# Fitting a nanobody to an IraD/Gp25-like domain

The surface this nanobody covers on its target, an IraD/Gp25-like domain-containing protein, is a largely helical face with a hydrophobic middle and charged edges. All structures and outcomes here are computed predictions rather than laboratory measurements.

Target: MVTIKDPIIEIEAGTALDSTAKEVYRNLQVLYNTVAGEQALDRDFGIDASILDHPQENAKVLLVAEYVRKTERYEPRASVARVEWTAGQSQDGTMTPKVVIELV

Starting nanobody: QVQLVETGGGLVQPGGSLRLSCTASGFTLSNYIVYWVRQAPGKGLEWLSGISGRSGRTSYARSVKGRFTISRDNAKNTLYLQMNSLQPDDTAVYFCVKGHEDDDDDIDEYYWGQGTQVTVSS

Structure prediction before any mutation:
């Protein structure tokens, strides 16, 4: 079984960290830590948890697509530059996505 | 039933271009989010591009942005990936993937094609 942790959000180096950047960061924290379907008024808001039912290789690529799509829909001032994957302390199926964000 | 068939792969020289096709059957392509994904030899899967169903919004991985273009022909129920400025690192099997309906948070099965081989070599 693959364990994928909540993502770390990193704003790409060289980005001014003004009030807009802080607002975008907070919005993405909420977006990426919400399970899609939990918001009654907008059931697409958040991340599709069913992706985690897939084999690790498939789940990782589908999560990248999900982060990109949801960011473009819900926080268009940000763009996902890339997603990096970090193993936890254990190599036994614990992975943490690091979502690297560029402000547009 | 749901099927995705990729075609258009082949051997191409560095700097060259190819256009991949993914013909869908068993569903209306324009209602779903669809992706291109690749797997280089000995590597994991890499997401490349997506196009959302009704809105038609496109997205690209940073590694291919500006070189690859996703598009679709709804009359032919076919997804395309135009690949320009190909380099040896683009050598991979390329898959198309059917995702969920746009704006739908319901669980739906993800379907994968069989893949088409692209080889970039002199």

Numbering is sequential along each chain, not by an antibody scheme. The binder's framework residues V37, L45, W47 and W112 lie against the target helix around V61. Its third binding loop, CDR3, reaches the target's R43, D48 and I51. Each step edits the best design so far, and only improvements carry forward.

## Step 1: R57Y and D105Y

Q: Binder R57 in CDR2 sits near the like-charged target R73, and D105 in CDR3 forms a salt bridge with target R43. What's the effect of R57Y and D105Y on binding?

A: Strongly negative, as predicted. The variant has no reliable modelled placement, so there are no new contacts to read, and neither edit can be blamed alone.

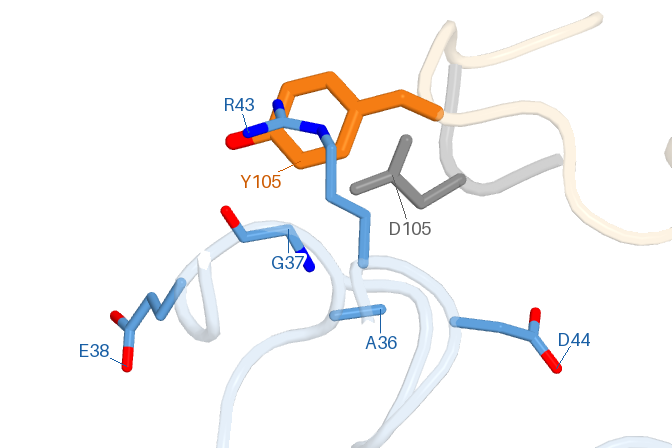
D105Y laid onto the earlier pose, with the old side chain gray, the new one orange and target A36, G37, E38, R43 and D44 blue. Dashes in these pictures mark polar contacts in a single prediction; the text follows the consensus of the predictions, so the two can differ.

## Step 2: Y110V

Q: Binder Y110 in CDR3 hydrogen-bonds to target D48 and rests against target I51, H54 and L62. Does Y110V affect binding?

A: It seems to: predicted binding weakens sharply, and no dependable complex emerges. Valine lacks tyrosine's reach and hydroxyl, which probably anchor this version of the loop.

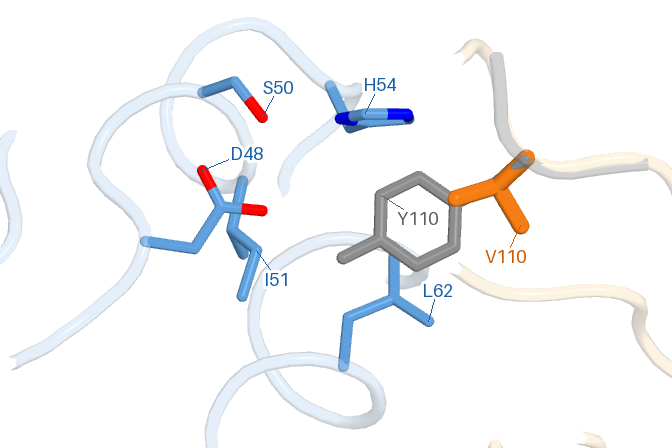
Y110V laid onto the earlier pose, beside target D48, I51, H54 and L62.

## Step 3: D105N

Q: Suppose D105N replaces the binder aspartate paired with target R43. Would that be an upgrade?

A: No, the prediction is more of a wash, so D105 stays. Asparagine touches target A36 and hydrogen-bonds to the backbone of target R43, perhaps offsetting the lost salt bridge.

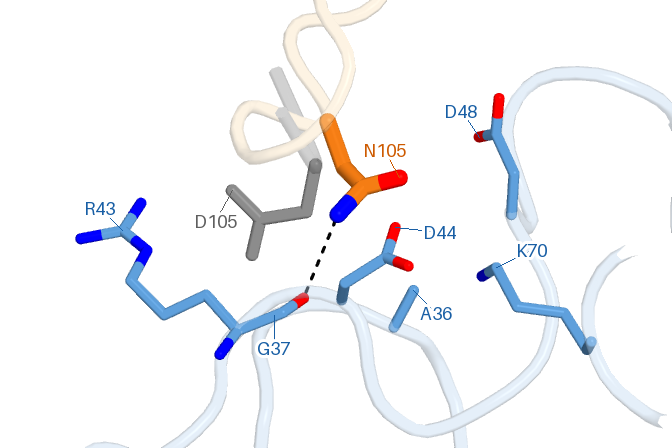
D105N with target A36, G37, R43 and D44.

## Step 4: V97L, D102E, D105G and Y110F

Q: In CDR3, V97 grazes target L62, D102 grazes target R69, D105 pairs with target R43, and Y110 bonds to target D48. What's the verdict on V97L, D102E, D105G and Y110F?

A: Unfavourable, with much weaker predicted binding and no trustworthy placement. Phenylalanine cannot make tyrosine's hydrogen bond, which may contribute, but the other edits could matter too.

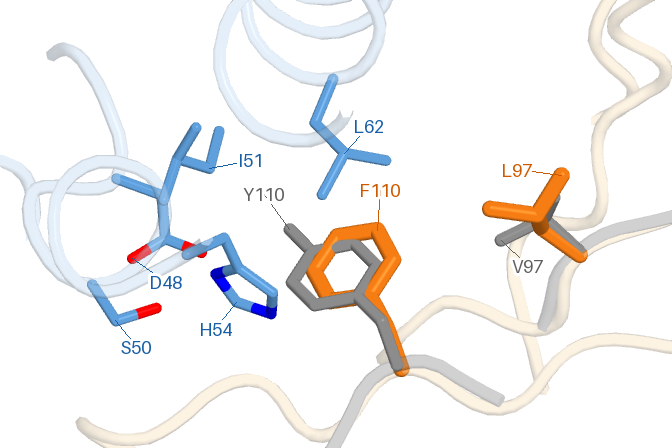
Y110F and V97L laid onto the earlier pose, near target D48, I51, H54 and L62.

## Step 5: H100Y, D102Y, D104N and Y110V

Q: Binder H100 and Y110 both hydrogen-bond to target D48, while D102 and D104 brush target R69 and D44, respectively. Might H100Y, D102Y, D104N and Y110V together bind better or more poorly?

A: Far poorer binding is expected, and the binder's position is uncertain. Replacing both partners of target D48 is a plausible cause, though this step cannot isolate it.

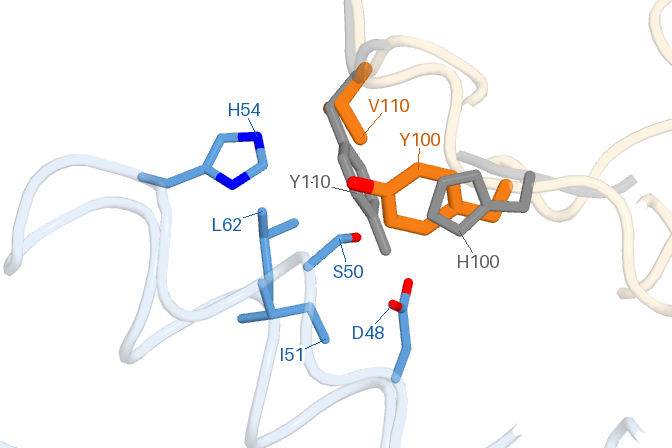
Y110V and H100Y laid onto the earlier pose, near target D48, S50, I51 and H54.

## Step 6: T58I and Y110V

Q: Binder T58 in CDR2 only skims target E72, while Y110 spans target D48, I51, H54 and L62. How do T58I and Y110V alter recognition?

A: Predicted recognition worsens greatly, leaving no credible pose. Y110V does this alone, and T58I fails to rescue it. The starting nanobody remains the best design so far.

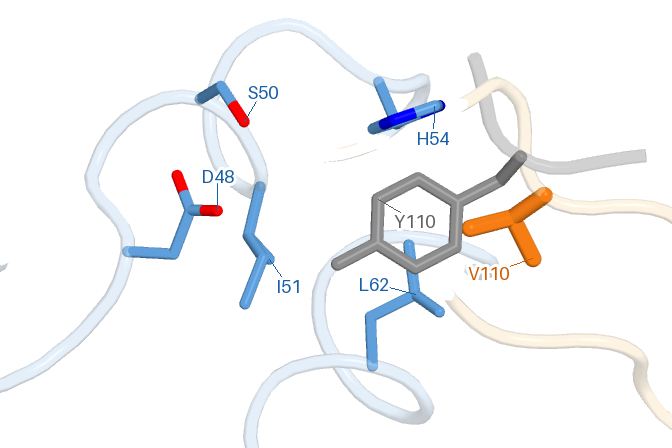
Y110V with target D48, I51, H54 and L62.

## Step 7: D108N

Q: Binder D108 in CDR3 has no lasting contact with the target. What's the predicted effect of D108N?

A: Positive, and the edit is kept. N108 finds no steady partner either. Binder D105 loses target R43, binder W112 loses target V61, and binder R54 approaches the like-charged target R73. These contacts don't explain the gain.

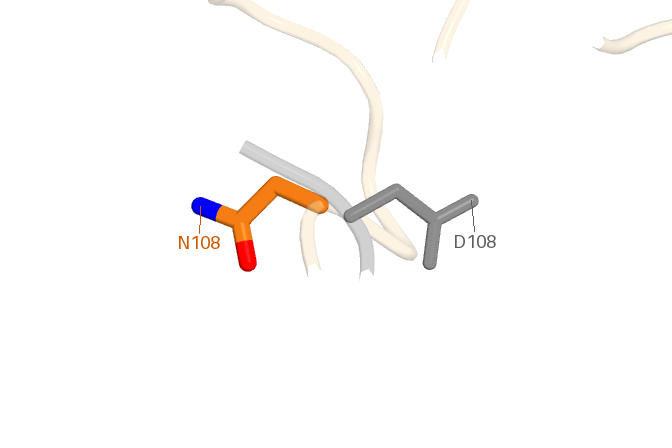
D108N, with no target residue close enough to draw.

## Step 8: E101L and D103S

Q: In CDR3, E101 lightly touches target D44 and R69, and D103 now skims target A36 and G37. Do E101L and D103S affect binding?

A: They seem to: modelled binding weakens, so both are dropped. L101 has no stable contact, and S103 just reaches target R73. Binder L45 loses its backbone hydrogen bond to target E57, but binder H100 gains a bond to target R69, leaving the cause unclear.

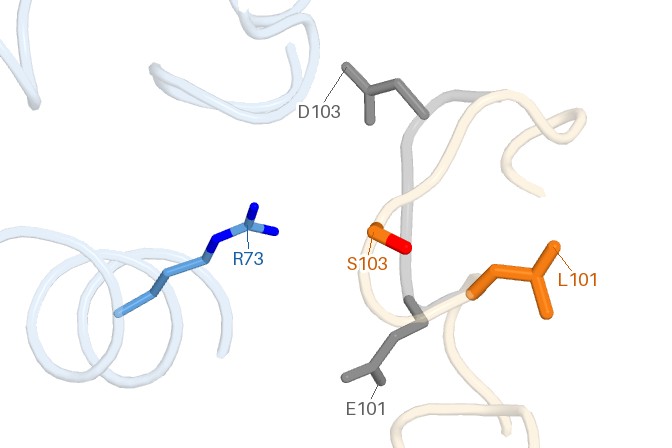
D103S and E101L near target R73, with the old binder laid onto the new pose.

## Step 9: S52E and S59T

Q: In CDR2, S52 has no regular partner and S59 grazes target V68 and E72. Would swapping in S52E and S59T be an upgrade?

A: Yes, a predicted upgrade, and both carry forward. Both new side chains lean on target R69, and E52 forms a salt bridge with it. Binder W112 also regains target V61. Charge pairing is a likely contributor, though neither edit is tested alone.

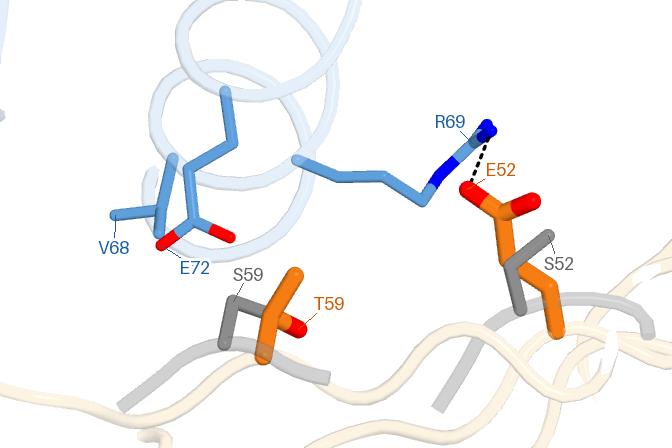
S59T and S52E with target V68, R69 and E72.

## Step 10: D105Y

Q: Binder D105 has no persistent target contact in the best design so far. What's the verdict on D105Y?

A: Favourable: predicted binding improves, and the edit stays. Tyrosine nestles against target A36, G37, R43, D44 and D48 and hydrogen-bonds to target D44 and K70. Binder D103 and D106 engage target R43, while binder H100 loses its bonds to target D48 and S50.

A broad ring with a polar tip probably suits these target loops. Step 1 includes the same edit, so either R57Y or the earlier background may account for that loss.

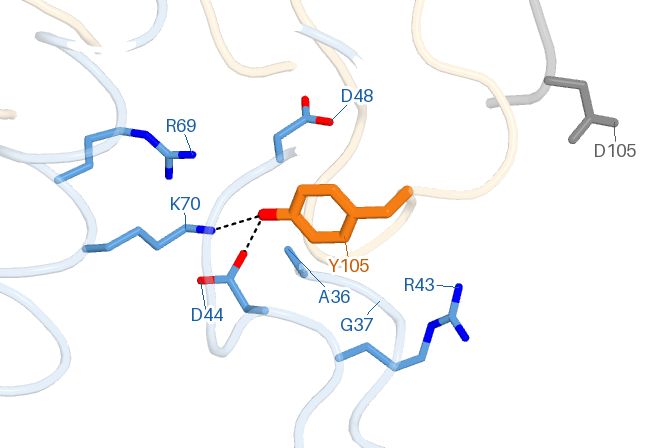
D105Y among target A36, G37, R43, D44, D48 and K70, with the old binder laid onto the new pose.

## Step 11: G99Y

Q: Binder G99 in CDR3 makes no consistent target contact. Might G99Y bind better or more poorly?

A: Neither; binding is expected to be similar, so G99 stays. Tyrosine hydrogen-bonds to target D48 and meets target I51 and L62. However, binder Y110 loses target I51, suggesting that the two rings compete for one surface.

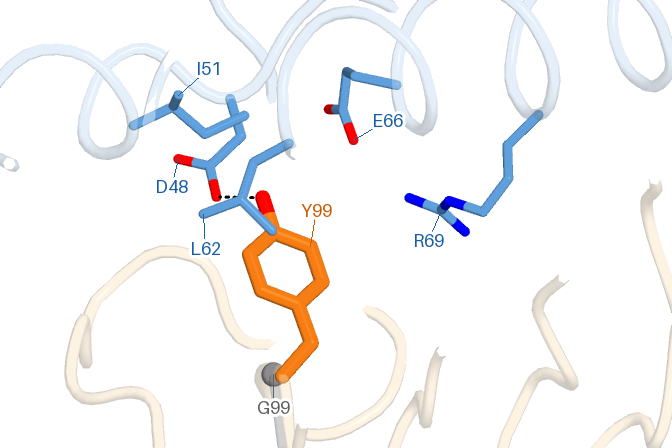
G99Y with target D48, I51, L62 and R69.

## Step 12: Y105N

Q: Binder Y105 covers the target's loops and bonds to target D44 and K70. How does Y105N alter recognition?

A: Computed recognition worsens. Asparagine holds no steady contact, and binder D103 and D106 lose their bonds to target R43. The small amide seems unable to fill the ring's place.

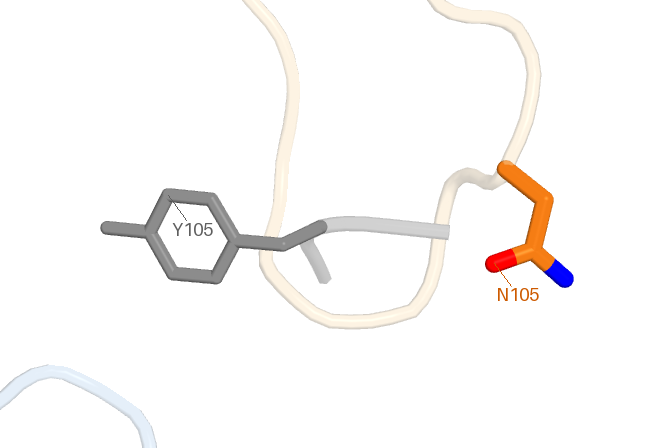
Y105N with the old binder laid onto the new pose and no target residue close enough to draw.

## Step 13: D106Q

Q: Binder D106 in CDR3 forms a salt bridge with target R43. What's the predicted effect of D106Q?

A: Neutral, so D106 stays. Glutamine gives up the bridge without finding another partner. The pair probably adds little, as is common where water competes for surface charges.

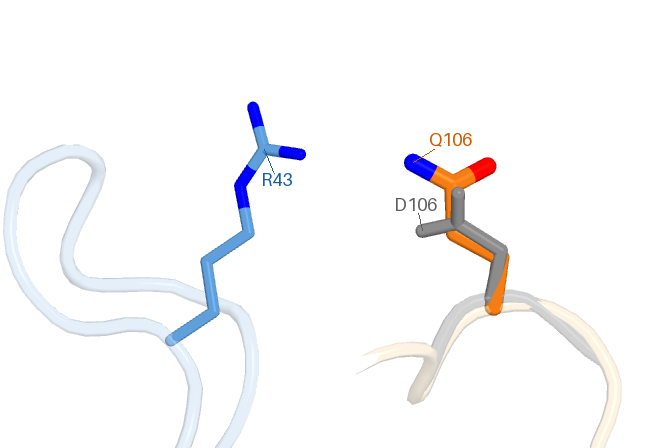
D106Q beside target R43.

## Step 14: Y105Q

Q: Binder Y105 lies against target A36, G37, R43, D44 and D48. Does Y105Q affect binding?

A: It seems to: predicted binding weakens. Glutamine keeps contact with target A36 and a hydrogen bond to target D44, but loses the rest. A flexible polar chain apparently does only part of tyrosine's job.

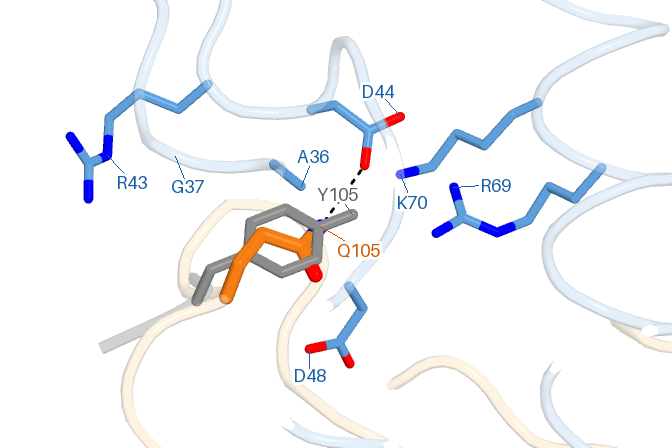
Y105Q with target A36, R43, D44 and K70.

## Step 15: N108V

Q: Binder N108 now brushes target D48 and S50. Suppose N108V goes in: would that be an upgrade?

A: No, the computed result is a wash, and N108 stays. Valine settles against target S50 without clear benefit, suggesting that either uncharged side chain serves here.

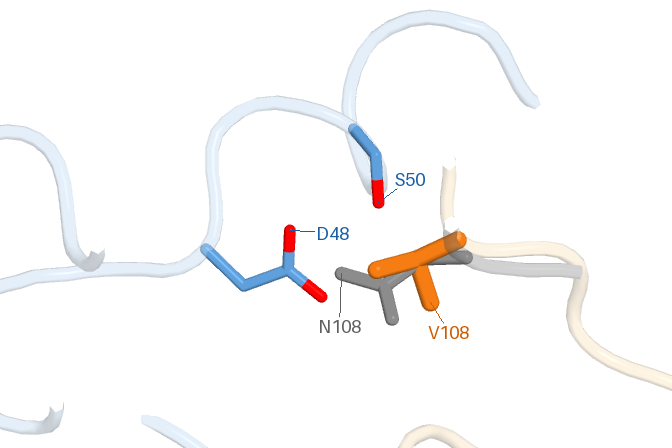
N108V with target D48 and S50.

## Step 16: Y110V

Q: Binder Y110 still bonds to target D48 and contacts target I51, H54 and L62. What's the verdict on Y110V in this background?

A: Unfavourable, with weaker predicted binding, though the drop is smaller than in step 2. Valine keeps target H54 and L62 but loses D48 and I51. The edits accumulated since then may cushion that loss.

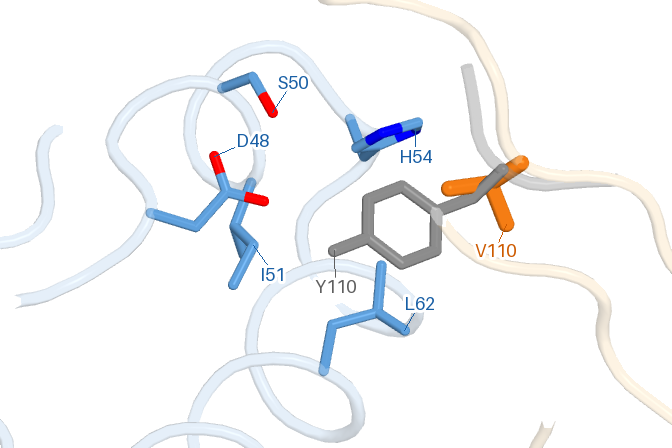
Y110V beside target D48, I51, H54 and L62.

## Step 17: Y105G

Q: Binder Y105 reaches across the target's loops to bond with target D44 and K70. Might Y105G bind better or more poorly?

A: Poorer binding is expected, so Y105 stays. Glycine merely grazes target R43, and binder D106 loses its salt bridge. As with asparagine and glutamine, the missing ring is the likely cause.

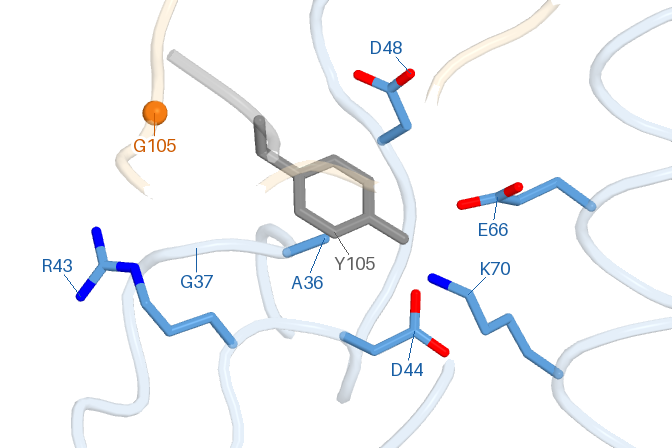
Y105G with target A36, G37, R43, D44 and K70.

## Step 18: T59S, G99Y, H100R and Y110V

Q: Binder T59 rests on target R69, G99 has no steady partner, H100 skims target D48 and R69, and Y110 holds target D48, I51, H54 and L62. How do T59S, G99Y, H100R and Y110V alter recognition?

A: Predicted recognition improves, and all four are kept. Y99 hydrogen-bonds to target D48 and lies against target I51, while R100 forms a salt bridge with target D48. V110 retains target H54, and S59 makes only glancing contacts.

Y99 plausibly takes over much of Y110's role, with valine leaving it room and arginine adding a complementary charge. No single edit can claim the gain.

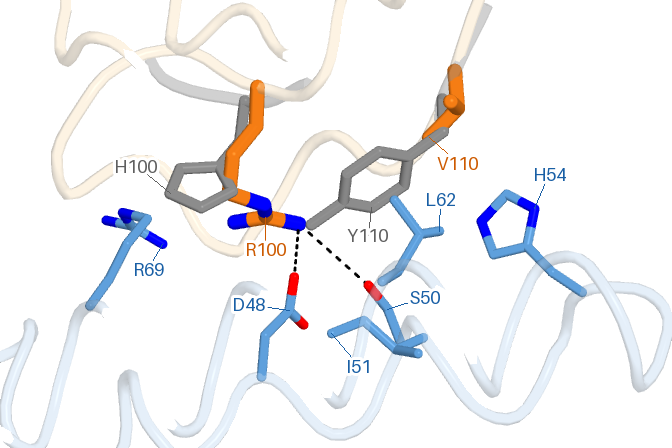
Y110V and H100R with target D48, I51, H54, L62 and R69.

## What this target wants from a binder

The best design overall comes from step 18 and is predicted to bind far better than the start, with a confidently modelled interface. It carries S52E, G99Y, H100R, D105Y, D108N and Y110V.

Final nanobody: QVQLVETGGGLVQPGGSLRLSCTASGFTLSNYIVYWVRQAPGKGLEWLSGIEGRSGRTSYARSVKGRFTISRDNAKNTLYLQMNSLQPDDTAVYFCVKYREDDDYDINEVYWGQGTQVTVSS

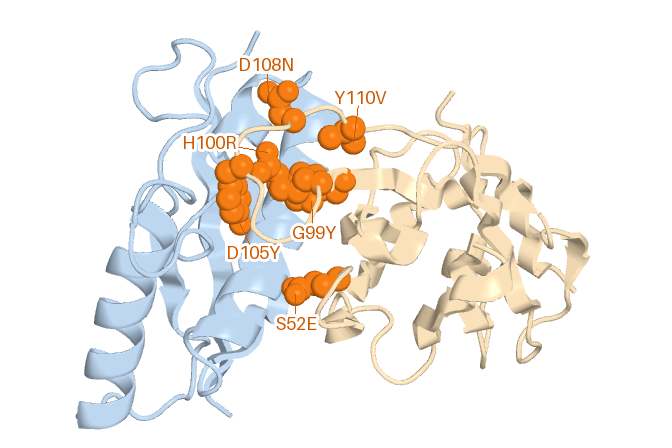
The whole final complex, with the target pale blue, the binder pale orange and side chains that differ from the start as orange spheres.

The predictions favor hydrophobic and aromatic cover for target V61, L62, V64, A65 and V68. Binder Y35, V37, L45 and W47 supply it, although no step tests them. An acidic side chain at binder position 52 appears to suit target R69.

In CDR3, they favor tyrosine at 105 against the target's loops, at least once the earlier gains are in place, and an uncharged residue at 108. Position 106 tolerates losing its charge. Target D48 and I51 appear to want a tyrosine, either from binder position 110 or from 99 alongside R100 and V110, while having both brings no clear gain.

The predictions argue against replacing binder Y105 with an amide or glycine, and against removing Y110 without another residue to cover target D48 and I51.